Antibody Fv mutants against a TF-B3 domain-containing protein

The target is a TF-B3 domain-containing protein from Acereae: MEIFSKFLTETDIKARLTVPTHALMHFNMPVGDNNVELFPRDSDGNEWRFRCYTRPNGHPKPAFTTGWLDFVRVKGLQIGDQVTFSNEDEAGVVPQYRIRATRTITLFGEQHVIDLPQQFAPNA

The starting Fv, with its heavy chain (HC) and light chain (LC) each numbered sequentially, is: VH: EVQLVQSGAEVKKPGSSVKVSCKASGYTYFTLIISWVRQAPGQGLEWMGEIDAVYGSTYYAQKFQGRVTITADESTSTAYMELSSLRSEDTAVYYCAREPTIELSSKLYWGQGTLVTVSS VL: NFMLTQPHSVSESPGKTVTISCTRSSGSIGRSYVQWYQQRPGSAPTTVIYRNNKRPSGVPDRFSGSIDSSSNSASLTISGLKTEDEADYYCQSSDSSGTIYVFGGGTKLTVL

Predicted starting complex, target first:
Amino acid sequence: MEIFSKFLTETDIKARLTVPTHALMHFNMPVGDNNVELFPRDSDGNEWRFRCYTRPNGHPKPAFTTGWLDFVRVKGLQIGDQVTFSNEDEAGVVPQYRIRATRTITLFGEQHVIDLPQQFAPNA
Amino acid sequence: EVQLVQSGAEVKKPGSSVKVSCKASGYTYFTLIISWVRQAPGQGLEWMGEIDAVYGSTYYAQKFQGRVTITADESTSTAYMELSSLRSEDTAVYYCAREPTIELSSKLYWGQGTLVTVSS
Amino acid sequence: NFMLTQPHSVSESPGKTVTISCTRSSGSIGRSYVQWYQQRPGSAPTTVIYRNNKRPSGVPDRFSGSIDSSSNSASLTISGLKTEDEADYYCQSSDSSGTIYVFGGGTKLTVL
């Protein structure tokens, strides 16, 4: 089940992923907490660690902070690329999150959506 | 290879402060999260707190709240842990440790440890 | 917050299987990942299990991890026990936000 999809902005590339507020209901954020950790798997099979932060007062304005810029760099994301975040609904206690990064390219006059592979090996 | 290199051993008097450094060397392209963990002689591991060097977010164990300050300098890939109002029970080896934000099979990287001795 | 309770010591003969428990005092064990660290005297800890049941590269497959929601605990199991496995073992987990970490008290494994 898709939780959200968006095209990346300059803020998303340079600072943090702004996340639609409706996505929070899928993250099991504890009442009174401003953070939840998410471990989505990408299309290459790598599991990522993101922290989703919300403002303590006022409108939540959720964002992926910790871990997000590493994802941007490893995948070589650019403004206008698309990110899709989903939950594979499996029988179990722990959500099965997926994150997909895609780019629209033109080949021979036709548009194609491709999955963005890992551009850099993470430093072990 | 990523390495965490800590500052040298220190001998401190009760009531003073200590500041231990932890420099990450190697590939520094990714977000740096540094935790601080201590171990008193013959005792177990005790988590003190952490910092996300990119966002400056800090989180501290309740036991150390008010006495510990964790900081980072992203430009030098160095984190610092300062512990104030030292007592003899603060004698321990202090470790920094980094967990990668990506890659499931990545090792948790530990610094070599810094012995801090608090004595009169 | 919460505590992680481990037995103080366990012992077993070479070639046998040992299980080290890690019981969480409050909150569900299944809501946060559990890590296991091995520490030999004079050395920094090393990871033998991360995210409940995964082995880092270089850790033998005779090391395994599991969680049990009914007893609110995690377990490290070492089969085919070798004398080199003699060490202190620590479990570690976090609160639901993933920002506060807690270590278990540690378990001394003796291989007789």
């Amino acid at each position: 089940m898709e939780i959200f999809s968006k095209f990346l902005t300059e803020t998303d590339i340079k600072a943090r992923l702004t996340v639609p507020t409706h996505a929070l209901m899928h993250f099991n954020m504890p009442v009174g907490d401003n953070n939840v950790e998410l471990f989505p798997r990408d299309s290459d099979g790598n599991e990522w660690r993101f922290r989703c932060y919300t403002r303590p007062n006022g409108h939540p304005k959720p964002a992926f902070t910790t871990g997000w810029l590493d994802f941007v760099r490893v995948k070589g994301l650019q403004i206008g690329d698309q990110v899709t975040f989903s939950n594979e609904d499996e029988a179990g206690v722990v959500p099965q999150y997926r994150i997909r990064a895609t780019r629209t390219i033109t080949l021979f006059g036709e548009q194609h959506v491709i999955d963005l592979p890992q551009q850099f090996a993470p430093n072990a | 290879e990523v390495q965490l290199v800590q500052s040298g051993a220190e001998v401190k008097k009760p009531g003073s402060s200590v500041k231990v450094s932890c420099k990450a060397s190697g590939y520094t392209y990714f977000t740096l999260i540094i935790s601080w963990v201590r171990q008193a002689p013959g005792q177990g591991l005790e988590w003190m707190g952490e910092i996300d060097a990119v966002y400056g977010s800090t989180y501290y164990a309740q036991k150390f709240q008010g006495r510990v300050t964790i900081t980072a300098d992203e430009s030098t890939s160095t984190a610092y842990m300062e512990l104030s109002s030292l007592r003899s029970e603060d004698t321990a080896v202090y470790y920094c440790a980094r967990e990668p934000t990506i890659e499931l099979s990545s090792k948790l990287y530990w610094g070599q440890g810094t012995l801090v001795t608090v004595s009169s | 917050n919460f505590m992680l309770t481990q037995p103080h010591s366990v012992s077993e003969s070479p070639g046998k299987t040992v299980t080290i428990s890690c019981t969480r005092s409050s909150g569900s064990i299944g809501r946060s990942y559990v890590q296991w660290y091995q520490q030999r005297p004079g050395s920094a800890p090393t990871t033998v299990i991360y995210r409940n049941n995964k082995r880092p590269s270089g850790v033998p497959d005779r090391f395994s991890g599991s969680i049990d929601s009914s007893s609110n605990s995690a377990s490290l199991t070492i089969s085919g026990l070798k004398t080199e496995d003699e060490a202190d073992y620590y479990c570690q987990s976090s609160d639901s936000s993933g920002t506060i970490y807690v270590f278990g008290g540690g378990t001394k494994l003796t291989v007789l």

All structures and effects on binding described here are computed predictions, not laboratory measurements.

LC R31L/Y33W: keep or toss? Toss; predicted binding is far worse than for the starting design, which stays the baseline. In CDR-L1, Y33 rests against target F39 and hydrogen-bonds to target E47, while R31 only grazes target N28. The mutant cannot be placed reliably on the target. Tryptophan is bulkier and lacks the tyrosine hydroxyl, which may matter, but either replacement could be responsible.

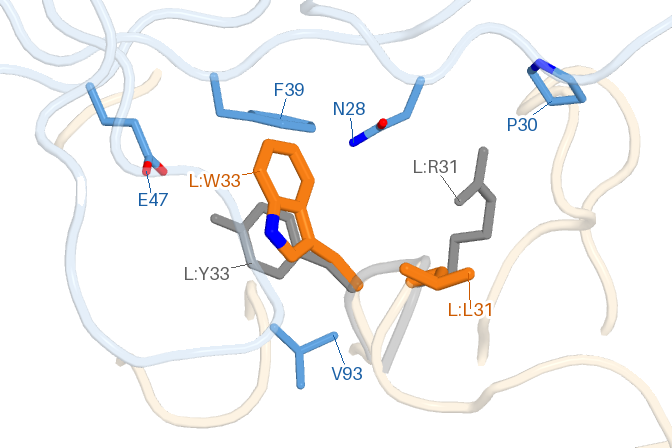
LC R31L/Y33W is laid onto the baseline pose, with old side chains in gray, new ones in orange and target N28, P30, F39, E47 and V93 in blue. The close-ups each come from a single predicted structure, whose polar contacts are dashed; a bond that most other predictions lack is treated as absent in the text.

Should I prioritize HC Y55I with LC Y101H when choosing which binders to make? There is no particular reason to; predicted binding is about the same, and the baseline stands. HC Y55 in CDR-H2 hydrogen-bonds to the backbone of target A15 and T65 and lies against target T65 and T66, which isoleucine only brushes. In CDR-L3, histidine gives up a hydrogen bond to target R49. HC T28 gains contact with target A124, including a hydrogen bond, which may offset these losses.

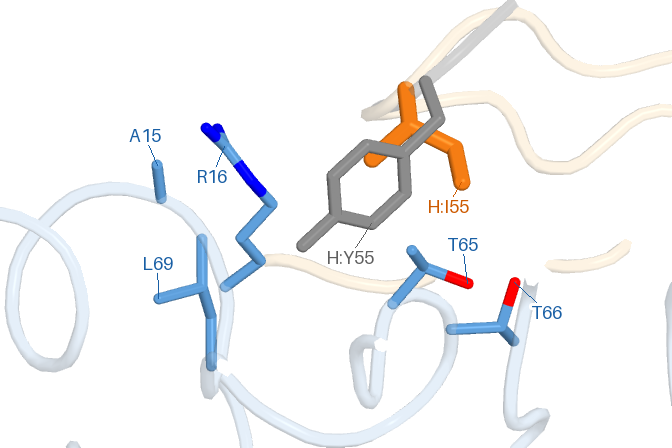
HC Y55I is shown with target A15, R16, T65, T66 and L69.

What does HC Y55F/Y59R do to binding? It is predicted to weaken binding greatly, so both CDR-H2 replacements are dropped. Phenylalanine lacks the hydroxyl that reaches the target backbone, and arginine replaces a hydrogen-bond partner of target N35. No dependable complex emerges, so repulsion from nearby target R51 is only a possible cause.

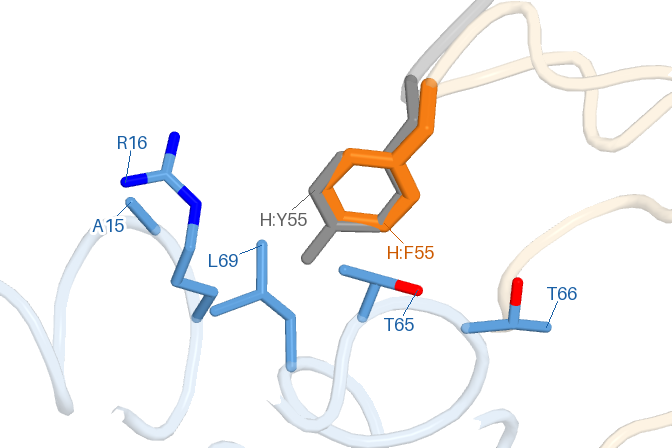
HC Y55F is shown with target A15, R16, T65, T66 and L69.

Does the mutant with HC Y27N and LC R31E bind better or less well than the baseline? Far less well, by prediction, and it is set aside. HC Y27 in CDR-H1 has no steady target contact, LC R31 has very little, and the mutant's placement is uncertain. The contacts do not explain this result, though the tyrosine might support the shape of its loop.

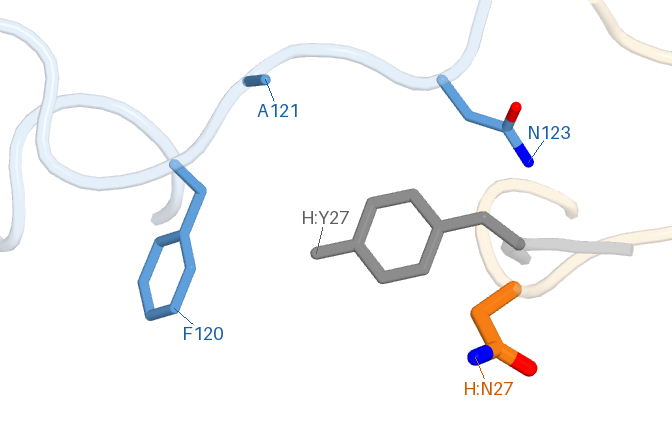
HC Y27N is laid onto the baseline pose beside target F120, A121 and N123.

How does HC T31H/Y55T fare against the target compared with the baseline? It fares far worse in the prediction and is discarded. HC T31 in CDR-H1 hydrogen-bonds to target D70 through both backbone and side chain. Histidine may be too large for that arrangement, and threonine at HC 55 is probably too short to reach the target backbone. Without a trustworthy structure of the mutant, both ideas remain inferences.

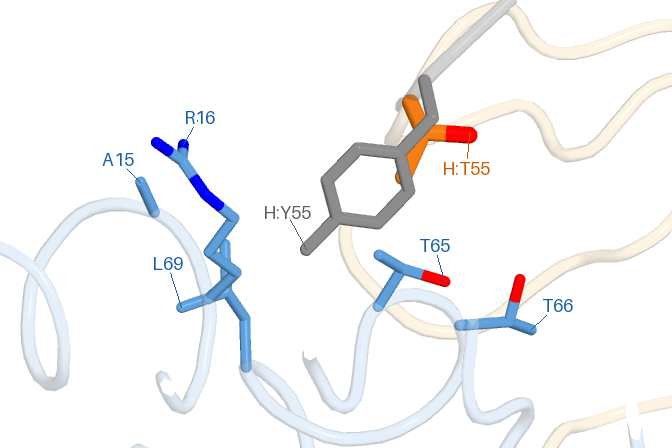
HC Y55T is shown with target A15, R16, T65, T66 and L69.

LC S97I: keep or toss? Toss; modelled binding worsens sharply, with no reliable binding position. This CDR-L3 serine lightly touches target D33, N35, V36 and E37. As the only replacement, isoleucine accounts for the loss, perhaps because a branched hydrophobic side chain fits poorly against this mostly polar stretch.

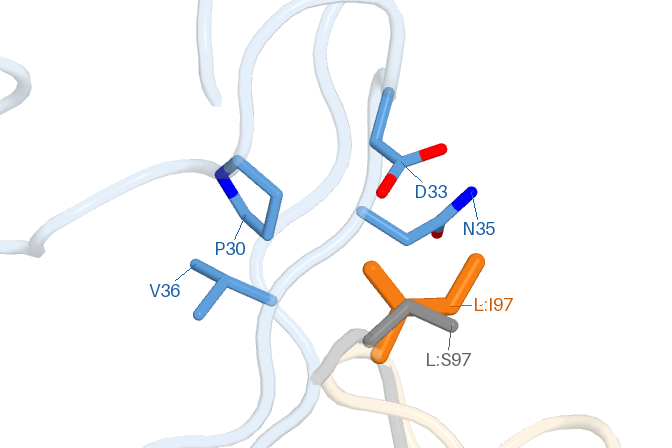
LC S97I is shown with target P30, D33, N35 and V36.

Should I prioritize HC F30N/Y55D? No, deprioritize it; expected binding falls steeply, and the complex becomes uncertain. HC F30 in CDR-H1 nestles among target D70, V74, P122 and N123, a surface that the smaller, polar asparagine probably cannot cover. Aspartate at HC 55 removes another ring and may put a negative charge near target backbone carbonyls. Their effects cannot be separated here.

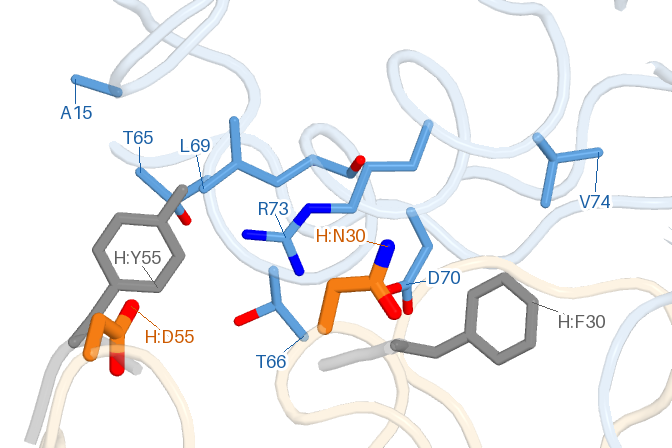
HC F30N/Y55D is laid onto the baseline pose with target A15, T65, T66, D70, R73 and V74.

What does HC T31S with LC S32R do to binding? It greatly strengthens predicted binding, and this mutant becomes the baseline. HC S31 keeps a hydroxyl and preserves the hydrogen bonding to target D70. In CDR-L1, S32 has no steady contact, whereas the longer arginine hydrogen-bonds to the backbone of target E37. LC S97 now pairs backbone to backbone with that same residue and meets target P30, while LC G98 and T99 lose contacts with target R51 and N35, respectively. The new bonds along the target strand plausibly help, but neither replacement is tested alone.

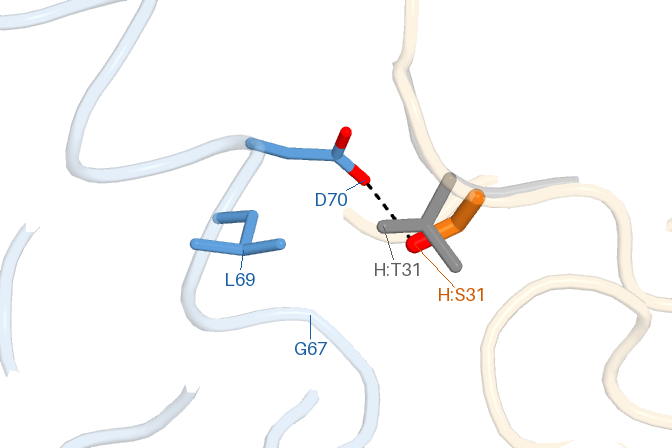
HC T31S is shown with target G67, L69 and D70.

Does the mutant with HC Y29F and LC R32Y bind better or less well than the baseline? It is predicted to bind far less well and is not kept. HC 29 in CDR-H1 only skims target D70 and R73 with either ring. Tyrosine at LC 32 loses the arginine's bond to target E37, and LC S97 lets go of target P30 and E37. New hydrogen bonds from LC R31 and S96 to target N28 and D33 apparently do not compensate. The contacts suggest that the LC replacement is the costlier one.

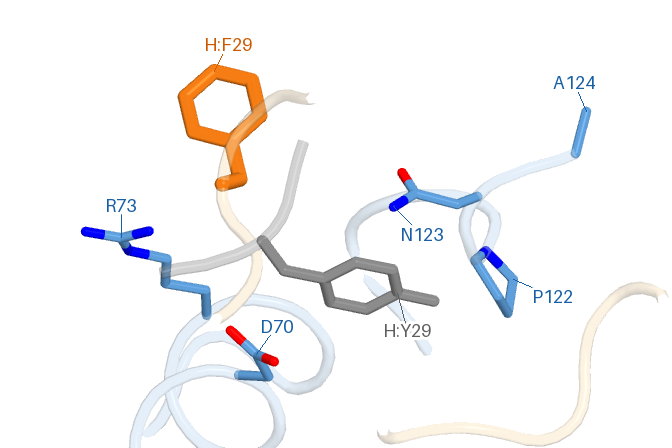
HC Y29F is shown with target D70, R73, P122, N123 and A124.

How does LC Y33F/R51G fare compared with the baseline? Its computed binding is far worse, so the baseline holds. LC Y33 and the CDR-L2 residue R51 both lean on target F39 and engage target E47, by a hydrogen bond and a salt bridge respectively. The mutant has no dependable placement, but removing both the hydroxyl and the positive charge probably leaves that glutamate poorly partnered.

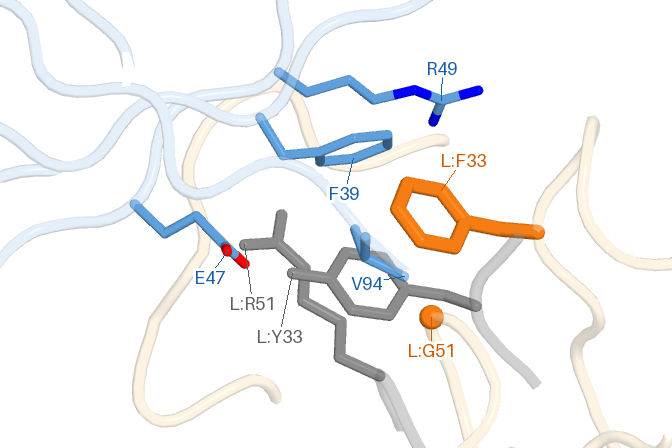
LC Y33F/R51G is shown with target F39, E47, R49 and V94.

HC S105L: keep or toss? Keep; predicted binding improves, making this the baseline. The serine in CDR-H3 has no steady target contact, while leucine settles against target P122 and N123. The longer, nonpolar side chain likely helps by burying part of the target's C-terminal tail.

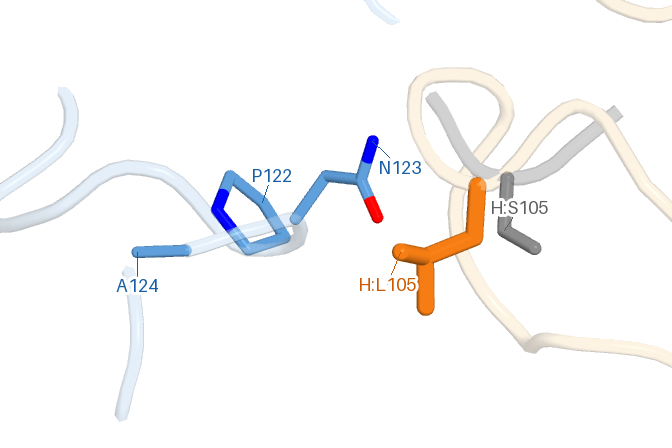
HC S105L is shown with target P122, N123 and A124.

Should I prioritize HC Y59W with LC K54R? Yes; expected binding rises, and both replacements join the baseline. Tryptophan gives up the tyrosine's hydrogen bond to target N35 but spreads its larger ring across target N35 and R51. In CDR-L2, arginine remains close to the like charge of target R41, as lysine is, yet adds a salt bridge to target E47. Either gain could outweigh the losses, which include the bond from LC Y101 to target R49.

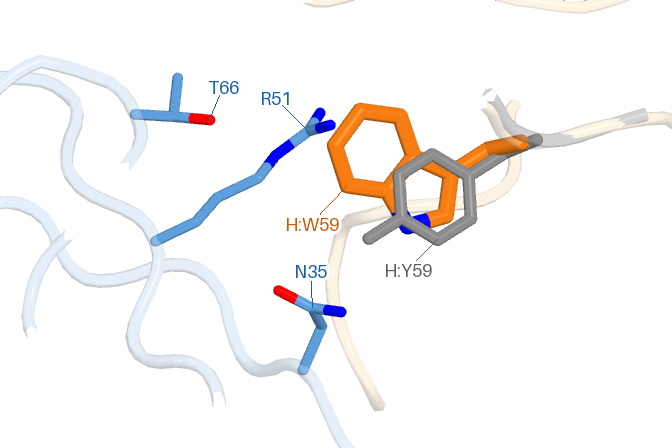
HC Y59W is shown with target N35, R51 and T66.

What does LC S97V do to binding? It weakens modelled binding, so serine stays. Valine keeps the contact with target P30 and the backbone bond to target E37, and adds contact with target D33 and V36. LC G98 regains its bond to target R51, but HC W59 loses touch with target N35, and LC T99 with target R51. As with isoleucine, a branched side chain seems unwelcome, perhaps because it displaces neighboring contacts.

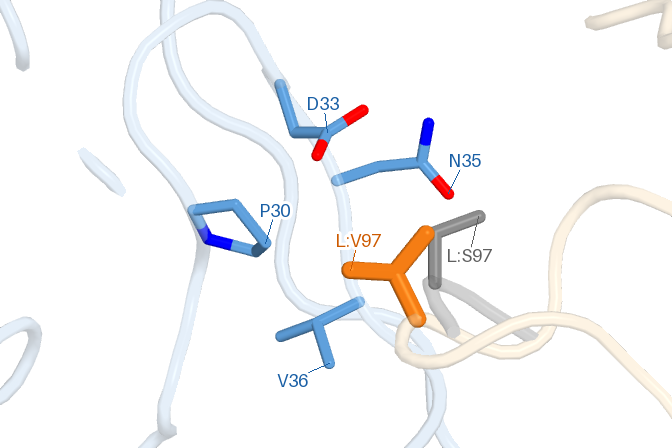
LC S97V is shown with target P30, D33, N35 and V36.

Does the HC L105S mutant bind better or less well than the baseline? Far less well, according to the prediction, so leucine stays. In this baseline, leucine lies against target A124, and serine makes no steady contact in its place. Gains by HC I33, Y55 and E99 do not rescue the mutant. The comparison favors leucine in both directions, which supports a role for contact with the target's tail.

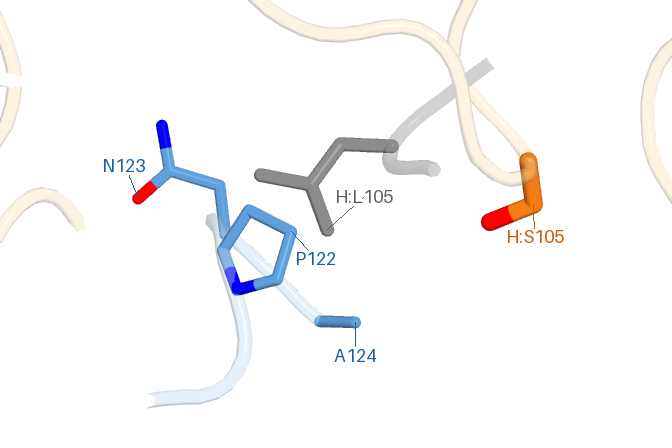
HC L105S is shown with target P122, N123 and A124.

How does HC S31N with LC Y33D fare compared with the baseline? It is predicted to fare far worse and is rejected. Asparagine may disturb the close hydrogen bonding to target D70. Aspartate removes the ring that covers target F39 and E47 and could repel the latter. The mutant's structure is too uncertain to confirm either explanation.

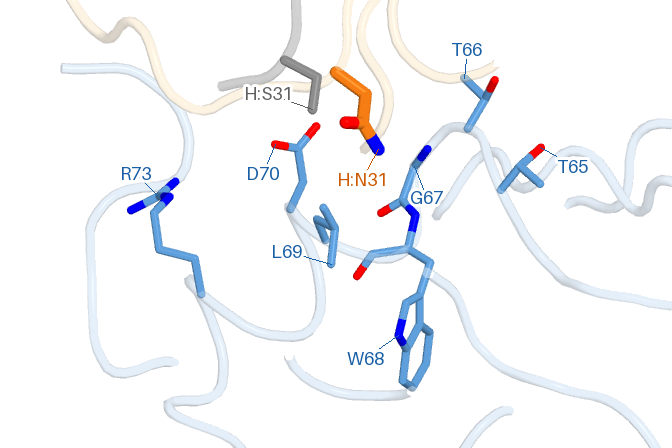
HC S31N is shown with target T66, G67, L69, D70 and R73.

HC E50D with LC S96D: keep or toss? Toss; computed binding worsens greatly, with no reliable arrangement of the complex. HC E50 in CDR-H2 forms salt bridges with target R49 and R51, and aspartate may be too short to do so despite having the same charge. LC S96 in CDR-L3 only grazes target P30, but an acid there might be repelled by target D33 or E37.

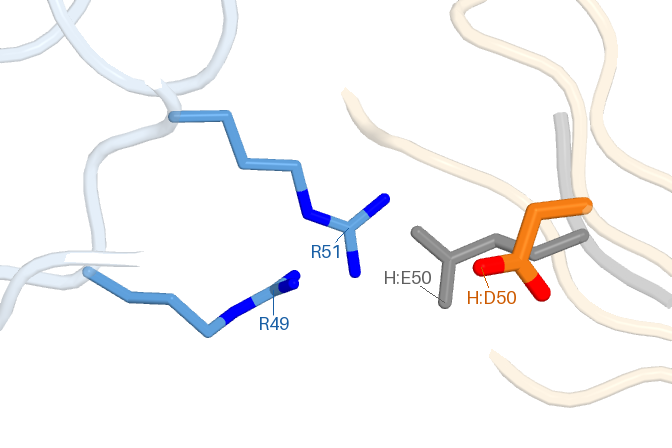
HC E50D is laid onto the baseline pose beside target R49 and R51.

The best design overall carries HC T31S/Y59W/S105L and LC S32R/K54R. Its interface is confidently modelled, and it is predicted to bind far better than the starting design.

Its sequence is: VH: EVQLVQSGAEVKKPGSSVKVSCKASGYTYFSLIISWVRQAPGQGLEWMGEIDAVYGSTWYAQKFQGRVTITADESTSTAYMELSSLRSEDTAVYYCAREPTIELLSKLYWGQGTLVTVSS VL: NFMLTQPHSVSESPGKTVTISCTRSSGSIGRRYVQWYQQRPGSAPTTVIYRNNRRPSGVPDRFSGSIDSSSNSASLTISGLKTEDEADYYCQSSDSSGTIYVFGGGTKLTVL

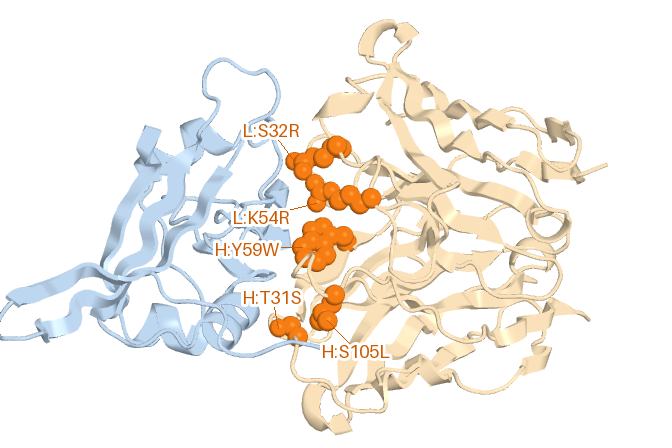
The whole final complex is shown with the target in pale blue, the binder in pale orange and the side chains that differ from the start as orange spheres.

For this target, the predictions favor matching the charges on its strands and hydrogen-bonding to their backbone. A glutamate at HC 50 meets target R49 and R51, while LC Y33, R51 and R54 surround target E47, the first two also covering target F39. HC T101 and E103 pair with the backbone of target R49 and E47, and an arginine at LC 32 and a serine at LC 97 engage the backbone of target E37. At the target's helix, the favored designs have a small hydroxyl side chain at HC 31 for target D70, with aromatic rings at HC 29 and 30 against target R73 and V74. Leucine at HC 105 reaches the target's tail, and tryptophan at HC 59 covers target N35 and R51.

The clearest predicted preferences, because single replacements isolate them, are leucine over serine at HC 105 and serine over valine or isoleucine at LC 97. With less certainty, the paired replacements argue against larger side chains at HC 31, a shorter acid at HC 50, and giving up HC F30 or LC R32, Y33 or R51. HC 55 accepts isoleucine in one pairing, so its tyrosine does not appear indispensable.